The target in this worked example was a D-aminoacyl-tRNA deacylase from a fungus of the family Kickxellaceae, and the sequence shown may be one domain of it. Such enzymes remove D-amino acids wrongly attached to tRNA.

Target sequence: MRVVLQRVLQASVTVGDNVVGAIGPGVCLLVGISRDDTPEDMEYMAKKVLGIRVFESSDKGNNMWAKGVQDMGLEILCVSQFTLYAKTTKGSKPDFHEAMKSGESRQYFDSFVQRLGQLYDPAKVATGEFGAMMKVGLVNDGPVTLQLDSRKFAYAERDPAVSAVAVAKDQRRQGFGQKRSQASGGLQQSSEEHSSTCTLTAKIE

The binder was a nanobody, a single antibody domain that meets its target mainly through three loops, CDR1, CDR2 and CDR3.

Starting design: QVQLQESGGGLVQPGGSLRLSCAASGTTISFRKMGWYRQAPGKERELVASIFGRGLTYYAESVEGRFTISRDNVKNTLYLQMNSLKPEDTAMYYCRDFVSRSWGQGTQVTVSS

Here is the predicted structure of the unmutated complex.
């Protein structure tokens, strides 16, 4: 489960001409759900979002990262964003096959929103309409934008590069692959490179 | 200029039922975050129930299983069905539009024998 968290002065979601959700100061969450996500991913992320320190303490002025949204008593806007699971490494067309199907992902999204309300305050949690074309408006405060992942960006690779890294690890464990591992040491990929694009585009589902 | 007007309050015996209505004007309530609060004498307003999206709901623990929030998009009206009423449900009930932050004027509910 991936979340792009933005600290905001205000944010809103409009469906057609109707504003369906709005917040003042707080955080806007763009929420992506992987096809392999479980209730444990949702629970982890709900707790993580509430606790992550993105607000300054007003008392001493030196700690820019002192308080979370819950500590501040501020508001949360949740927006479904399946495009956080876009693969963009093959041509110009994004691939979304890692995203959970809309019927299943709605249940996870609704559970996530409900869980935030249960853990925090349901009066302070708003959302858009899942699967609708949405206009998302926000004023980022800072700016401050964080990428969060319930699997810490550690996903199973499906291409040969993961197999090459695994072979290099096995050779180092056996203690004779040093010359080969030095030659192939540039094949290691960071999990932080899997999803780097935040989009505010509404999705059709 | 969102305006909210509550109705349907009154005096009811313990175990009785009431349906509250909130007529909205100046906005369409479809998919919009709406809710019901209550305020007993000497207490702060508390959230009783909320609804948003296609019908994602929240209920306070004290009313869960007894109260049901709903809306009629054609009439542009929010409802609170209150069943199995208890003396502790006695309060002024308010409709809330979370988007505009508007309140209705309230409707009194009194549960007493």

Residues are numbered sequentially along each chain as shown, not by an antibody scheme. Every structure and every outcome described here was computed by a model; none has been tested at the bench.

In the starting model, CDR1 of the binder ran beside the target strand containing Asn18, Val19 and Val20. The backbones of binder Thr28 and Ser30 hydrogen-bonded to Asn18, Phe31 packed against Val20 and Glu129, and Lys33 reached the backbone of Pro122, Ala123 and Val125. CDR2 crossed a target helix: Phe52 and Leu56 packed against Val113, while Arg54 paired with Glu129 but also sat near the like charge of Arg106. Tyr58 rested on Pro122. In CDR3, Phe98 covered Ala123, Val99 packed on Val19 and Gly21, and Arg101 formed a salt bridge with Glu75. This design was the first baseline.

The first variant carried one replacement in CDR1, F31S. It was a better predicted binder than the starting design and became the new baseline. Phe31 had packed on target Val20 and Glu129. Ser31 kept contact with both and added a hydrogen bond to Glu129, although the backbone hydrogen bond from Arg54 to Glu129 was lost. A likely reason is that a small polar side chain suits a spot beside a charged residue better than a large aromatic ring.

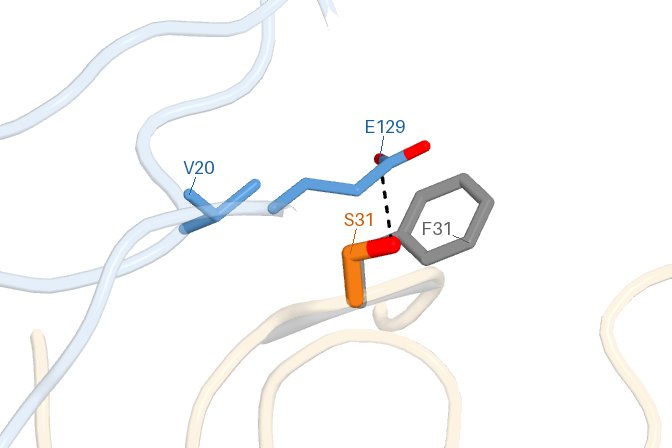
Close-up of F31S with target residues Val20 and Glu129; the old side chain is gray, the new one orange and the target blue. Here and below, any dashes link polar atoms that lie close in one sampled model; the text goes by what most predictions agree on, which may be fewer bonds.

The next variant paired a CDR1 replacement with one in CDR2, S31A/F52N. It was predicted to bind far more weakly, so the baseline was kept. Alanine at 31 cannot form the side-chain hydrogen bond that Ser31 made to Glu129, and asparagine at 52 is smaller and more polar than the phenylalanine that packed on Val113 and Thr127. Either loss could have contributed. The model did not settle on a reliable placement for this variant, so its new contacts cannot be read, and the two effects cannot be separated.

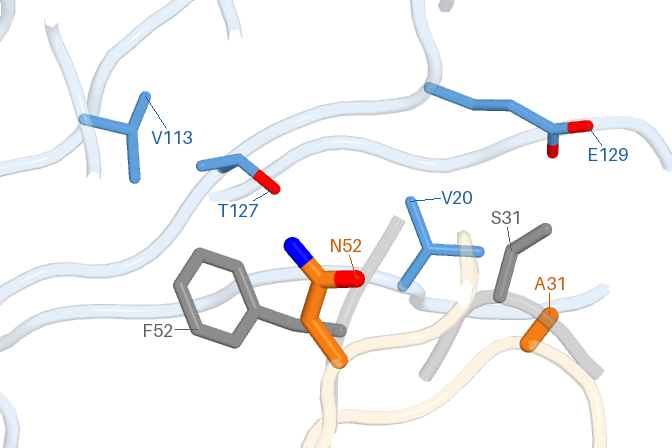
Close-up of S31A/F52N with target residues Val20, Val113, Thr127 and Glu129.

Two CDR2 replacements came together in R54I/L56R. The predicted effect was strongly negative, and the baseline stayed as it was. In the baseline, Arg54 packed on target Glu129 while lying near Arg106, and Leu56 packed on Asp110 and Val113. The variant removed a positive charge at 54 and put one at 56, where a greasy side chain had been. Losing the hydrophobic contact with Val113 is a plausible cost, but the placement was again unreliable, and the pair does not show which replacement mattered more.

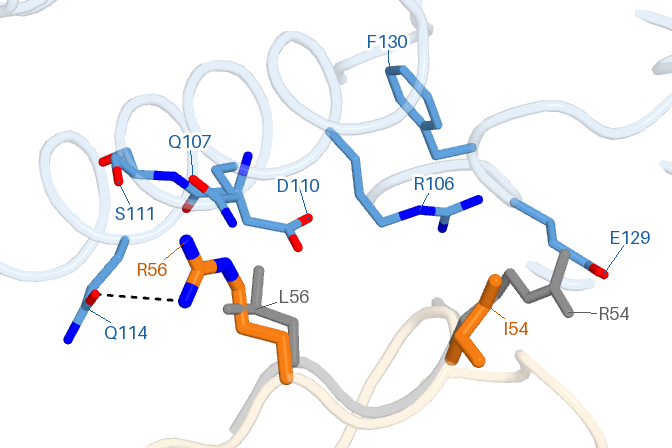
Close-up of R54I/L56R with target residues Arg106, Gln107, Asp110, Ser111, Gln114, Glu129 and Phe130.

CDR1 was altered at two positions in S30M/R32H. This was a much poorer predicted binder and was not carried forward. Ser30 had hydrogen-bonded to Asn18 through its backbone; Met30 held no steady contact. Arg32 had hydrogen-bonded to Asn18 and to the backbone of Val19 while packing on Val20, and His32 kept only the bond to Val19. Nearby, Thr28 lost its bond to Asn18 and Ser31 its contacts with Glu129. Phe52 gained packing on Ala126 and Arg54 a salt bridge with Asp110, but these evidently did not compensate. The shorter reach of histidine may explain part of the loss at 32.

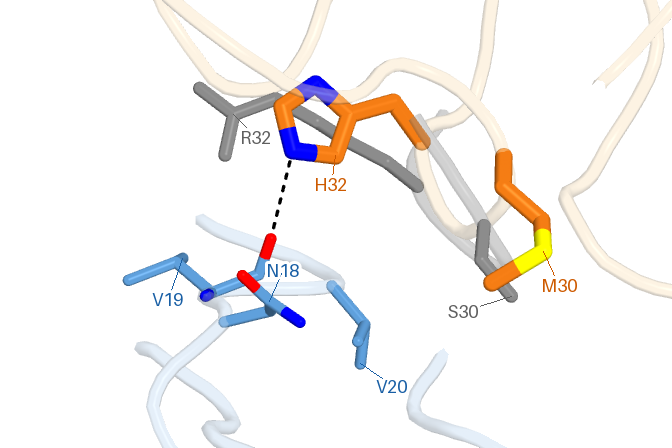
Close-up of S30M/R32H with target residues Asn18, Val19 and Val20.

One aromatic residue took the place of another in Y58W, at the end of CDR2. Predicted binding was essentially unchanged, so the baseline was retained. Tyr58 had packed on target Pro122, and Trp58 did the same. Both side chains offer a broad aromatic face to the proline, which probably accounts for the similar result; the extra size of tryptophan brought no clear benefit.

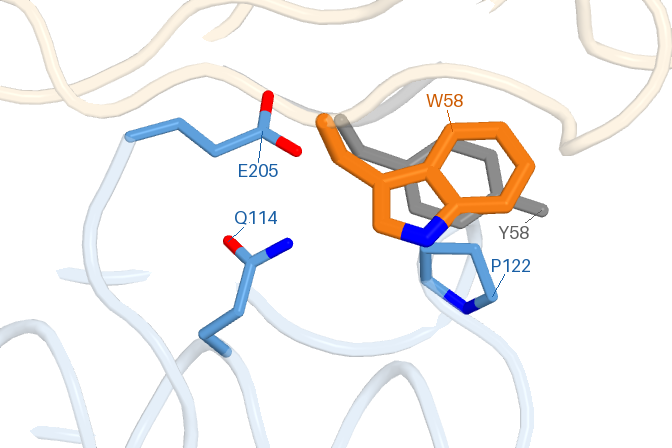
Close-up of Y58W with target residues Gln114, Pro122 and Glu205.

In CDR3, V99Y/R101I replaced two residues at once. The variant was predicted to bind far more weakly, and the baseline stood. Val99 had packed on target Val19 and Gly21, while Arg101 had formed a salt bridge with Glu75. Tyrosine is much larger than valine and may not fit so close to the strand; isoleucine has no charge with which to answer Glu75. Without a reliable placement, neither explanation can be confirmed, nor can the blame be divided.

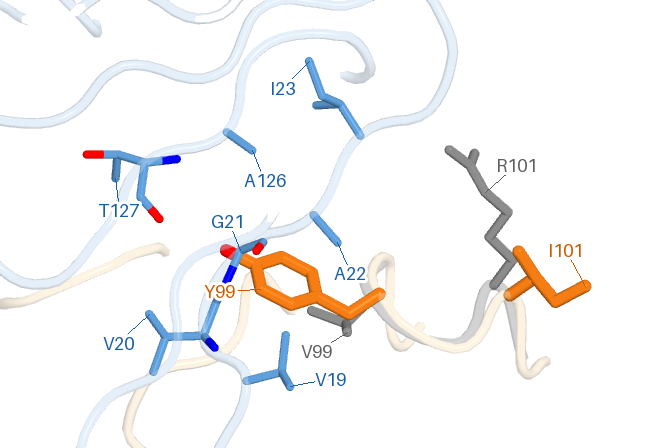
Close-up of V99Y/R101I, laid onto the earlier design's pose, with target residues Val19, Val20, Gly21, Ala22, Ile23, Ala126 and Thr127.

The variant S30D/T57V changed one residue in CDR1 and one in CDR2. Together the replacements were predicted to be harmless, with no real gain, and were not adopted. Asp30 kept the backbone hydrogen bond to target Asn18 that Ser30 had made. Position 57 only grazed Gln114 both before and after. Thr28 lost its backbone bond to Asn18, apparently at little cost. Since the contact at 30 came from the backbone, it could survive a change of side chain.

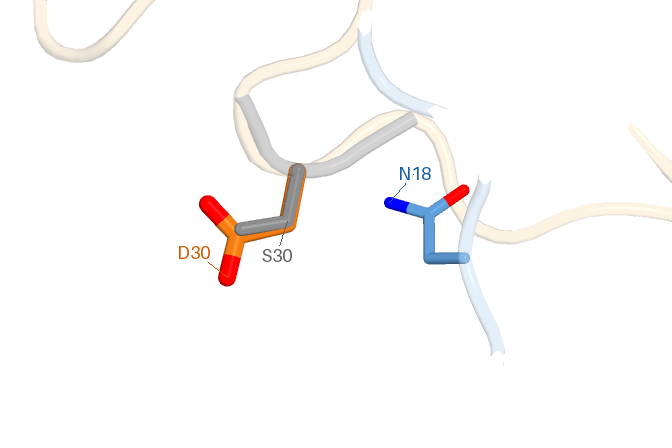
Close-up of S30D, from the variant S30D/T57V, with target residue Asn18.

Another pairing across CDR1 and CDR2 was K33G/R54N. The predicted effect was strongly negative, and the baseline was unchanged. Lys33 had been one of the busiest binder residues: it shared a backbone-to-backbone hydrogen bond with target Val20, its side chain bonded to the backbone of Pro122, Ala123 and Val125, and it packed on Ala126. Gly33 held no steady contact. Asn54 gained a hydrogen bond to Asp110, and Phe52 found new packing on Pro122 and Val125, but the whole binder shifted, and Thr28 and Ser30 lost their bonds to Asn18. Glycine has no side chain to replace lysine's contacts, a likely source of much of the harm, though the variant did not test it alone.

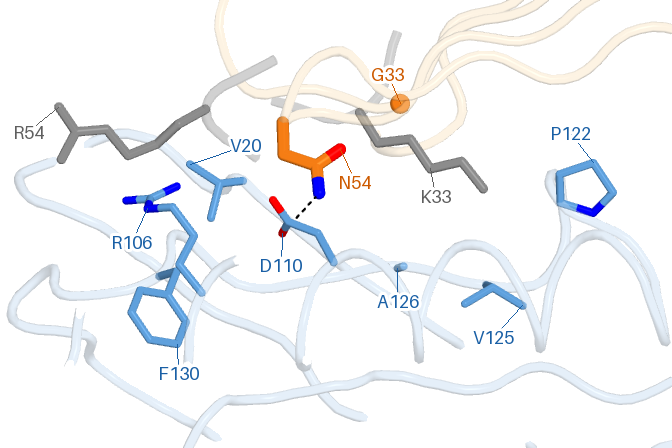
Close-up of K33G/R54N with target residues Val20, Arg106, Asp110, Pro122, Val125, Ala126 and Phe130.

Next, S31D/F98A combined a CDR1 replacement with one in CDR3. It was a far poorer predicted binder, leaving the baseline in place. Ser31 had hydrogen-bonded to target Glu129, and an aspartate there would bring a second negative charge close to it. Phe98 had packed on Ala123, and alanine offers much less surface for that contact. Both changes look unfavorable on simple chemical grounds, but the model gave no dependable placement and the pair leaves their shares unknown.

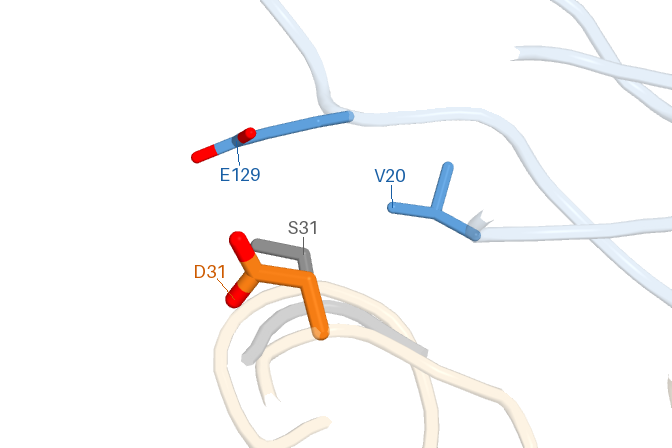
Close-up of S31D, from the variant S31D/F98A, with target residues Val20 and Glu129.

F52A/L56R altered two CDR2 residues that faced the target helix. Predicted binding was much weaker, and the variant was set aside. Phe52 had packed on Val113 and Thr127, and Leu56 on Asp110 and Val113. The variant thus took away two hydrophobic side chains that shared Val113, offering a small one and a charged one instead. Loss of that greasy contact is a reasonable inference, but the variant could not be placed reliably, and neither replacement was isolated.

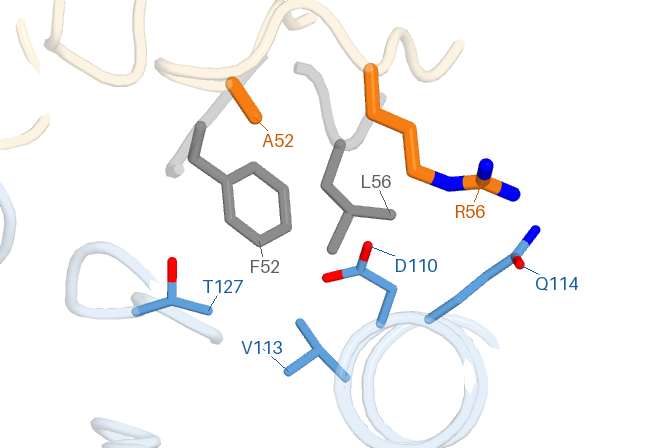
Close-up of F52A/L56R with target residues Asp110, Val113, Gln114 and Thr127.

With S30R/Y58F, CDR1 gained a positive charge and CDR2 lost a hydroxyl group. This variant was predicted to bind more tightly and became the new baseline. Arg30 kept the backbone hydrogen bond to target Asn18. Phe58 still packed on Pro122 and now also touched Gln114 and Gly117, while Arg54 gained a hydrogen bond to the backbone of Phe130. The wider packing at 58 may have helped, since phenylalanine is the more hydrophobic ring, but the gain belongs to the pair.

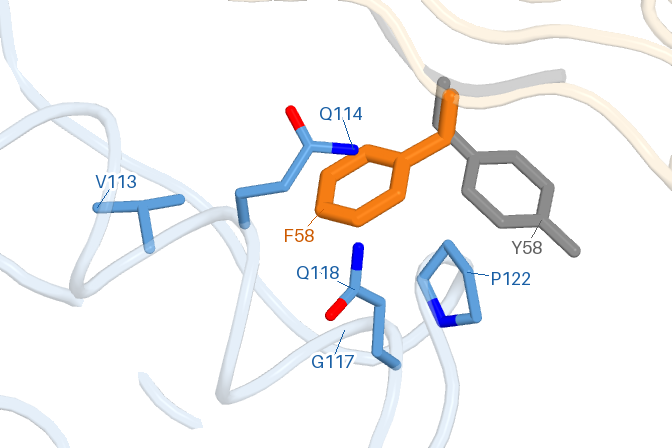
Close-up of Y58F, from the variant S30R/Y58F, with target residues Val113, Gln114, Gly117, Gln118 and Pro122.

Two more CDR2 positions changed in F52Q/G55D. The predicted effect was positive, and this variant became the baseline. Phe52 had packed on target Val113 and Val125; the side chain of Gln52 instead hydrogen-bonded to the backbone of Val125 and Thr127, and packed on Ala126 and Thr127. Gly55 had made no steady contact, whereas Asp55 formed a salt bridge with Arg106, despite lying near the like charge of Asp110. Arg54 lost its contacts with Glu129 and its bond to Phe130. The new polar contacts plausibly outweighed those losses, but their separate contributions are unknown.

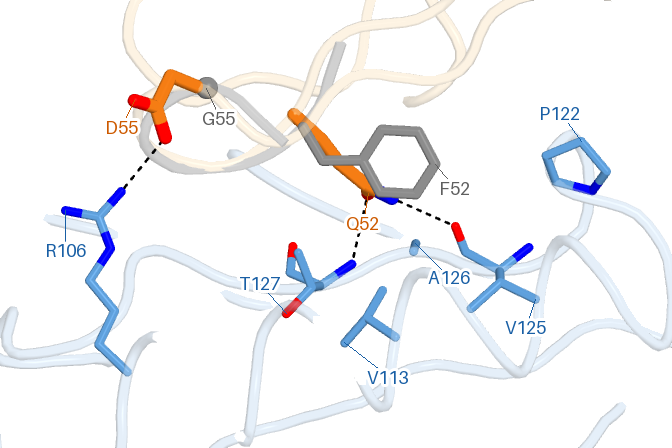
Close-up of F52Q/G55D with target residues Arg106, Val113, Pro122, Val125, Ala126 and Thr127.

T28S/R54S placed serine at one position in CDR1 and one in CDR2. The variant was predicted to bind about as well as the baseline, which was kept. Ser28 only grazed target Asn18, where Thr28 had made a backbone hydrogen bond. Arg54 had packed on Arg106 despite their like charges; Ser54 hydrogen-bonded to Arg106 instead, while Asp55 lost its salt bridge with that same residue. The relief of like charge and the new bonds may have balanced what was lost.

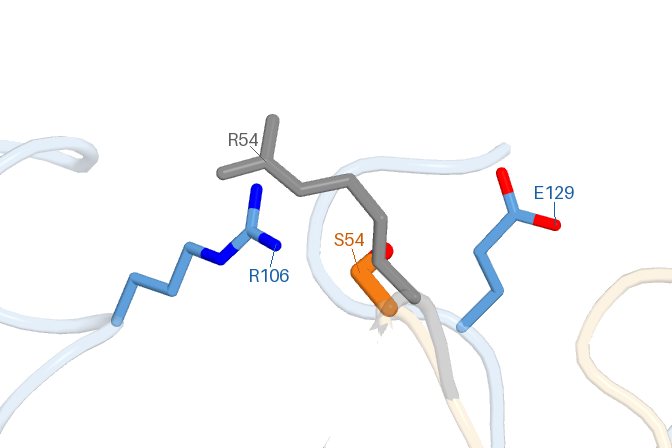
Close-up of R54S, from the variant T28S/R54S, with target residues Arg106 and Glu129.

A single CDR3 replacement, R101E, reversed the charge at its position. It was predicted to be harmless, though no improvement, and the baseline stayed. Arg101 had formed a salt bridge with target Glu75, while Glu101 held no steady contact. Two negative charges would be expected to repel, so the contacts alone do not explain the neutral result. It suggests that this salt bridge contributed little to predicted binding.

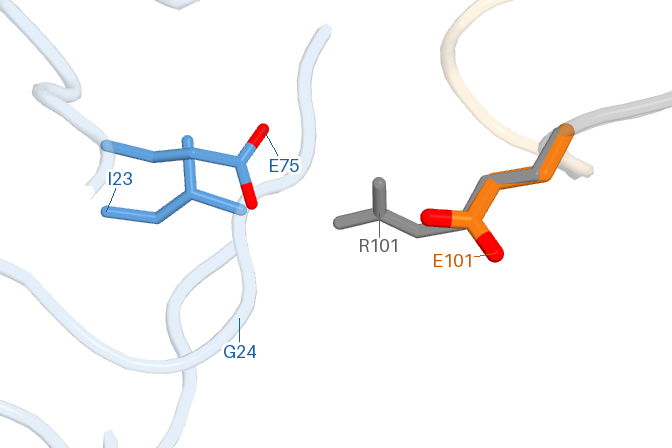
Close-up of R101E with target residues Ile23, Gly24 and Glu75.

In CDR1, R30H was tried by itself. Predicted binding was level with the baseline, so Arg30 was retained. Both arginine and histidine left the backbone hydrogen bond to target Asn18 in place. That shared contact is the simplest explanation for the tie.

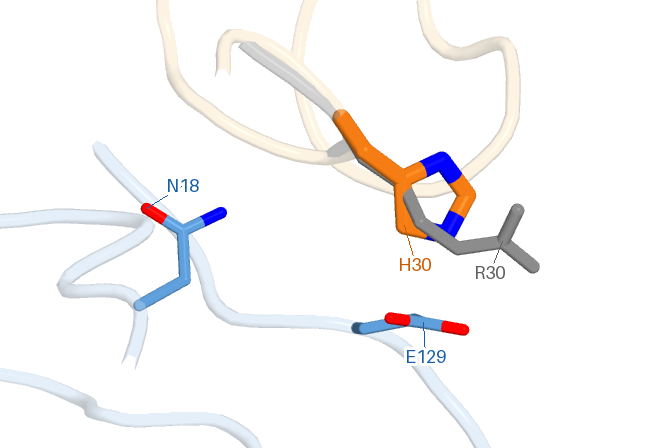
Close-up of R30H with target residues Asn18 and Glu129.

The single CDR2 replacement R54Y exchanged a charged side chain for an aromatic one. The predicted effect was neutral, and the baseline was not replaced. Arg54 had packed on target Arg106 while facing its like charge; Tyr54 kept the packing without the charge. Removing the repulsion brought no visible gain, so it was probably a minor cost.

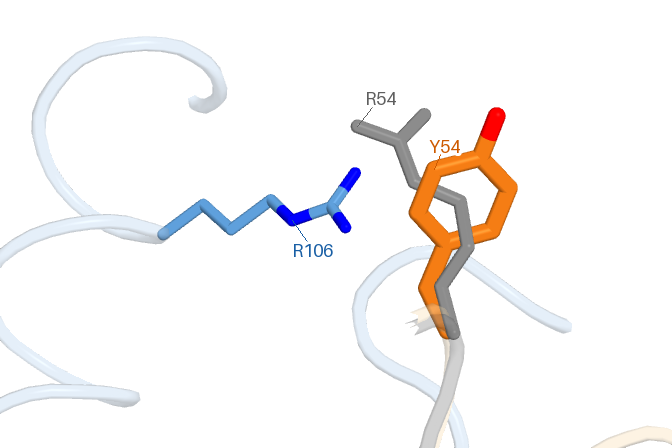
Close-up of R54Y with target residue Arg106.

The best design was therefore the baseline set by F52Q/G55D, which also carried F31S and S30R/Y58F. It was a far better predicted binder than the starting design, and its modelled interface was confident.

Final design: QVQLQESGGGLVQPGGSLRLSCAASGTTIRSRKMGWYRQAPGKERELVASIQGRDLTFYAESVEGRFTISRDNVKNTLYLQMNSLKPEDTAMYYCRDFVSRSWGQGTQVTVSS

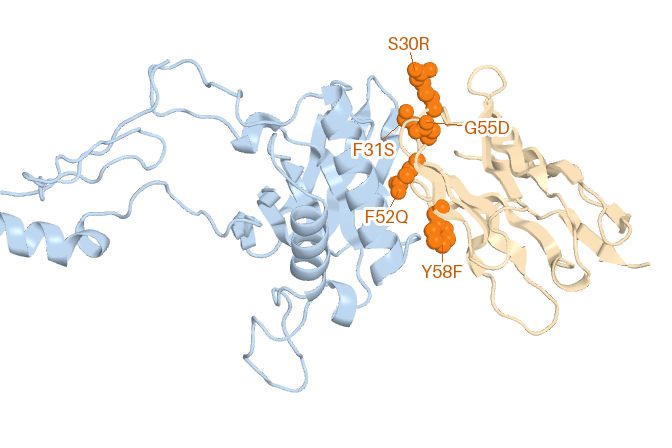
The whole final complex, with the target pale blue, the binder pale orange, and the side chains that differ from the start shown as orange spheres.

Taken together, the predictions favor a binder that lines CDR1 along the target strand at Asn18 to Val20, lays CDR2 over the helix from Arg106 to Gln114, and rests CDR3 on Val19, Gly21 and Ala123. At binder position 31 they favor a small polar side chain: serine beat phenylalanine on its own, while alanine and aspartate appeared only in losing pairs. Position 33 appears to want its lysine, which reaches several backbone groups, and Arg32 is also best kept, though each was tested only alongside another change.

In CDR2, glutamine at 52 and aspartate at 55 came in together with a gain, offering hydrogen bonds to the target backbone and a charge partner for Arg106. Asparagine and alanine at 52 appeared only in losing pairs. Leucine at 56 is the safer choice, since arginine there was part of two large losses. Position 58 favors an aromatic side chain against Pro122. In CDR3, Val99 and Phe98 are best left as compact and aromatic hydrophobic contacts, again with the doubt that paired changes leave.

Other positions look forgiving. Position 30 accepted several side chains while its backbone held Asn18, although methionine featured in a poor pair. In the final setting, position 54 tolerated serine or tyrosine, and position 101 tolerated even a reversed charge. The changes to avoid are those that strip out Lys33, put a positive charge at 56, or place a negative charge at 31 beside Glu129.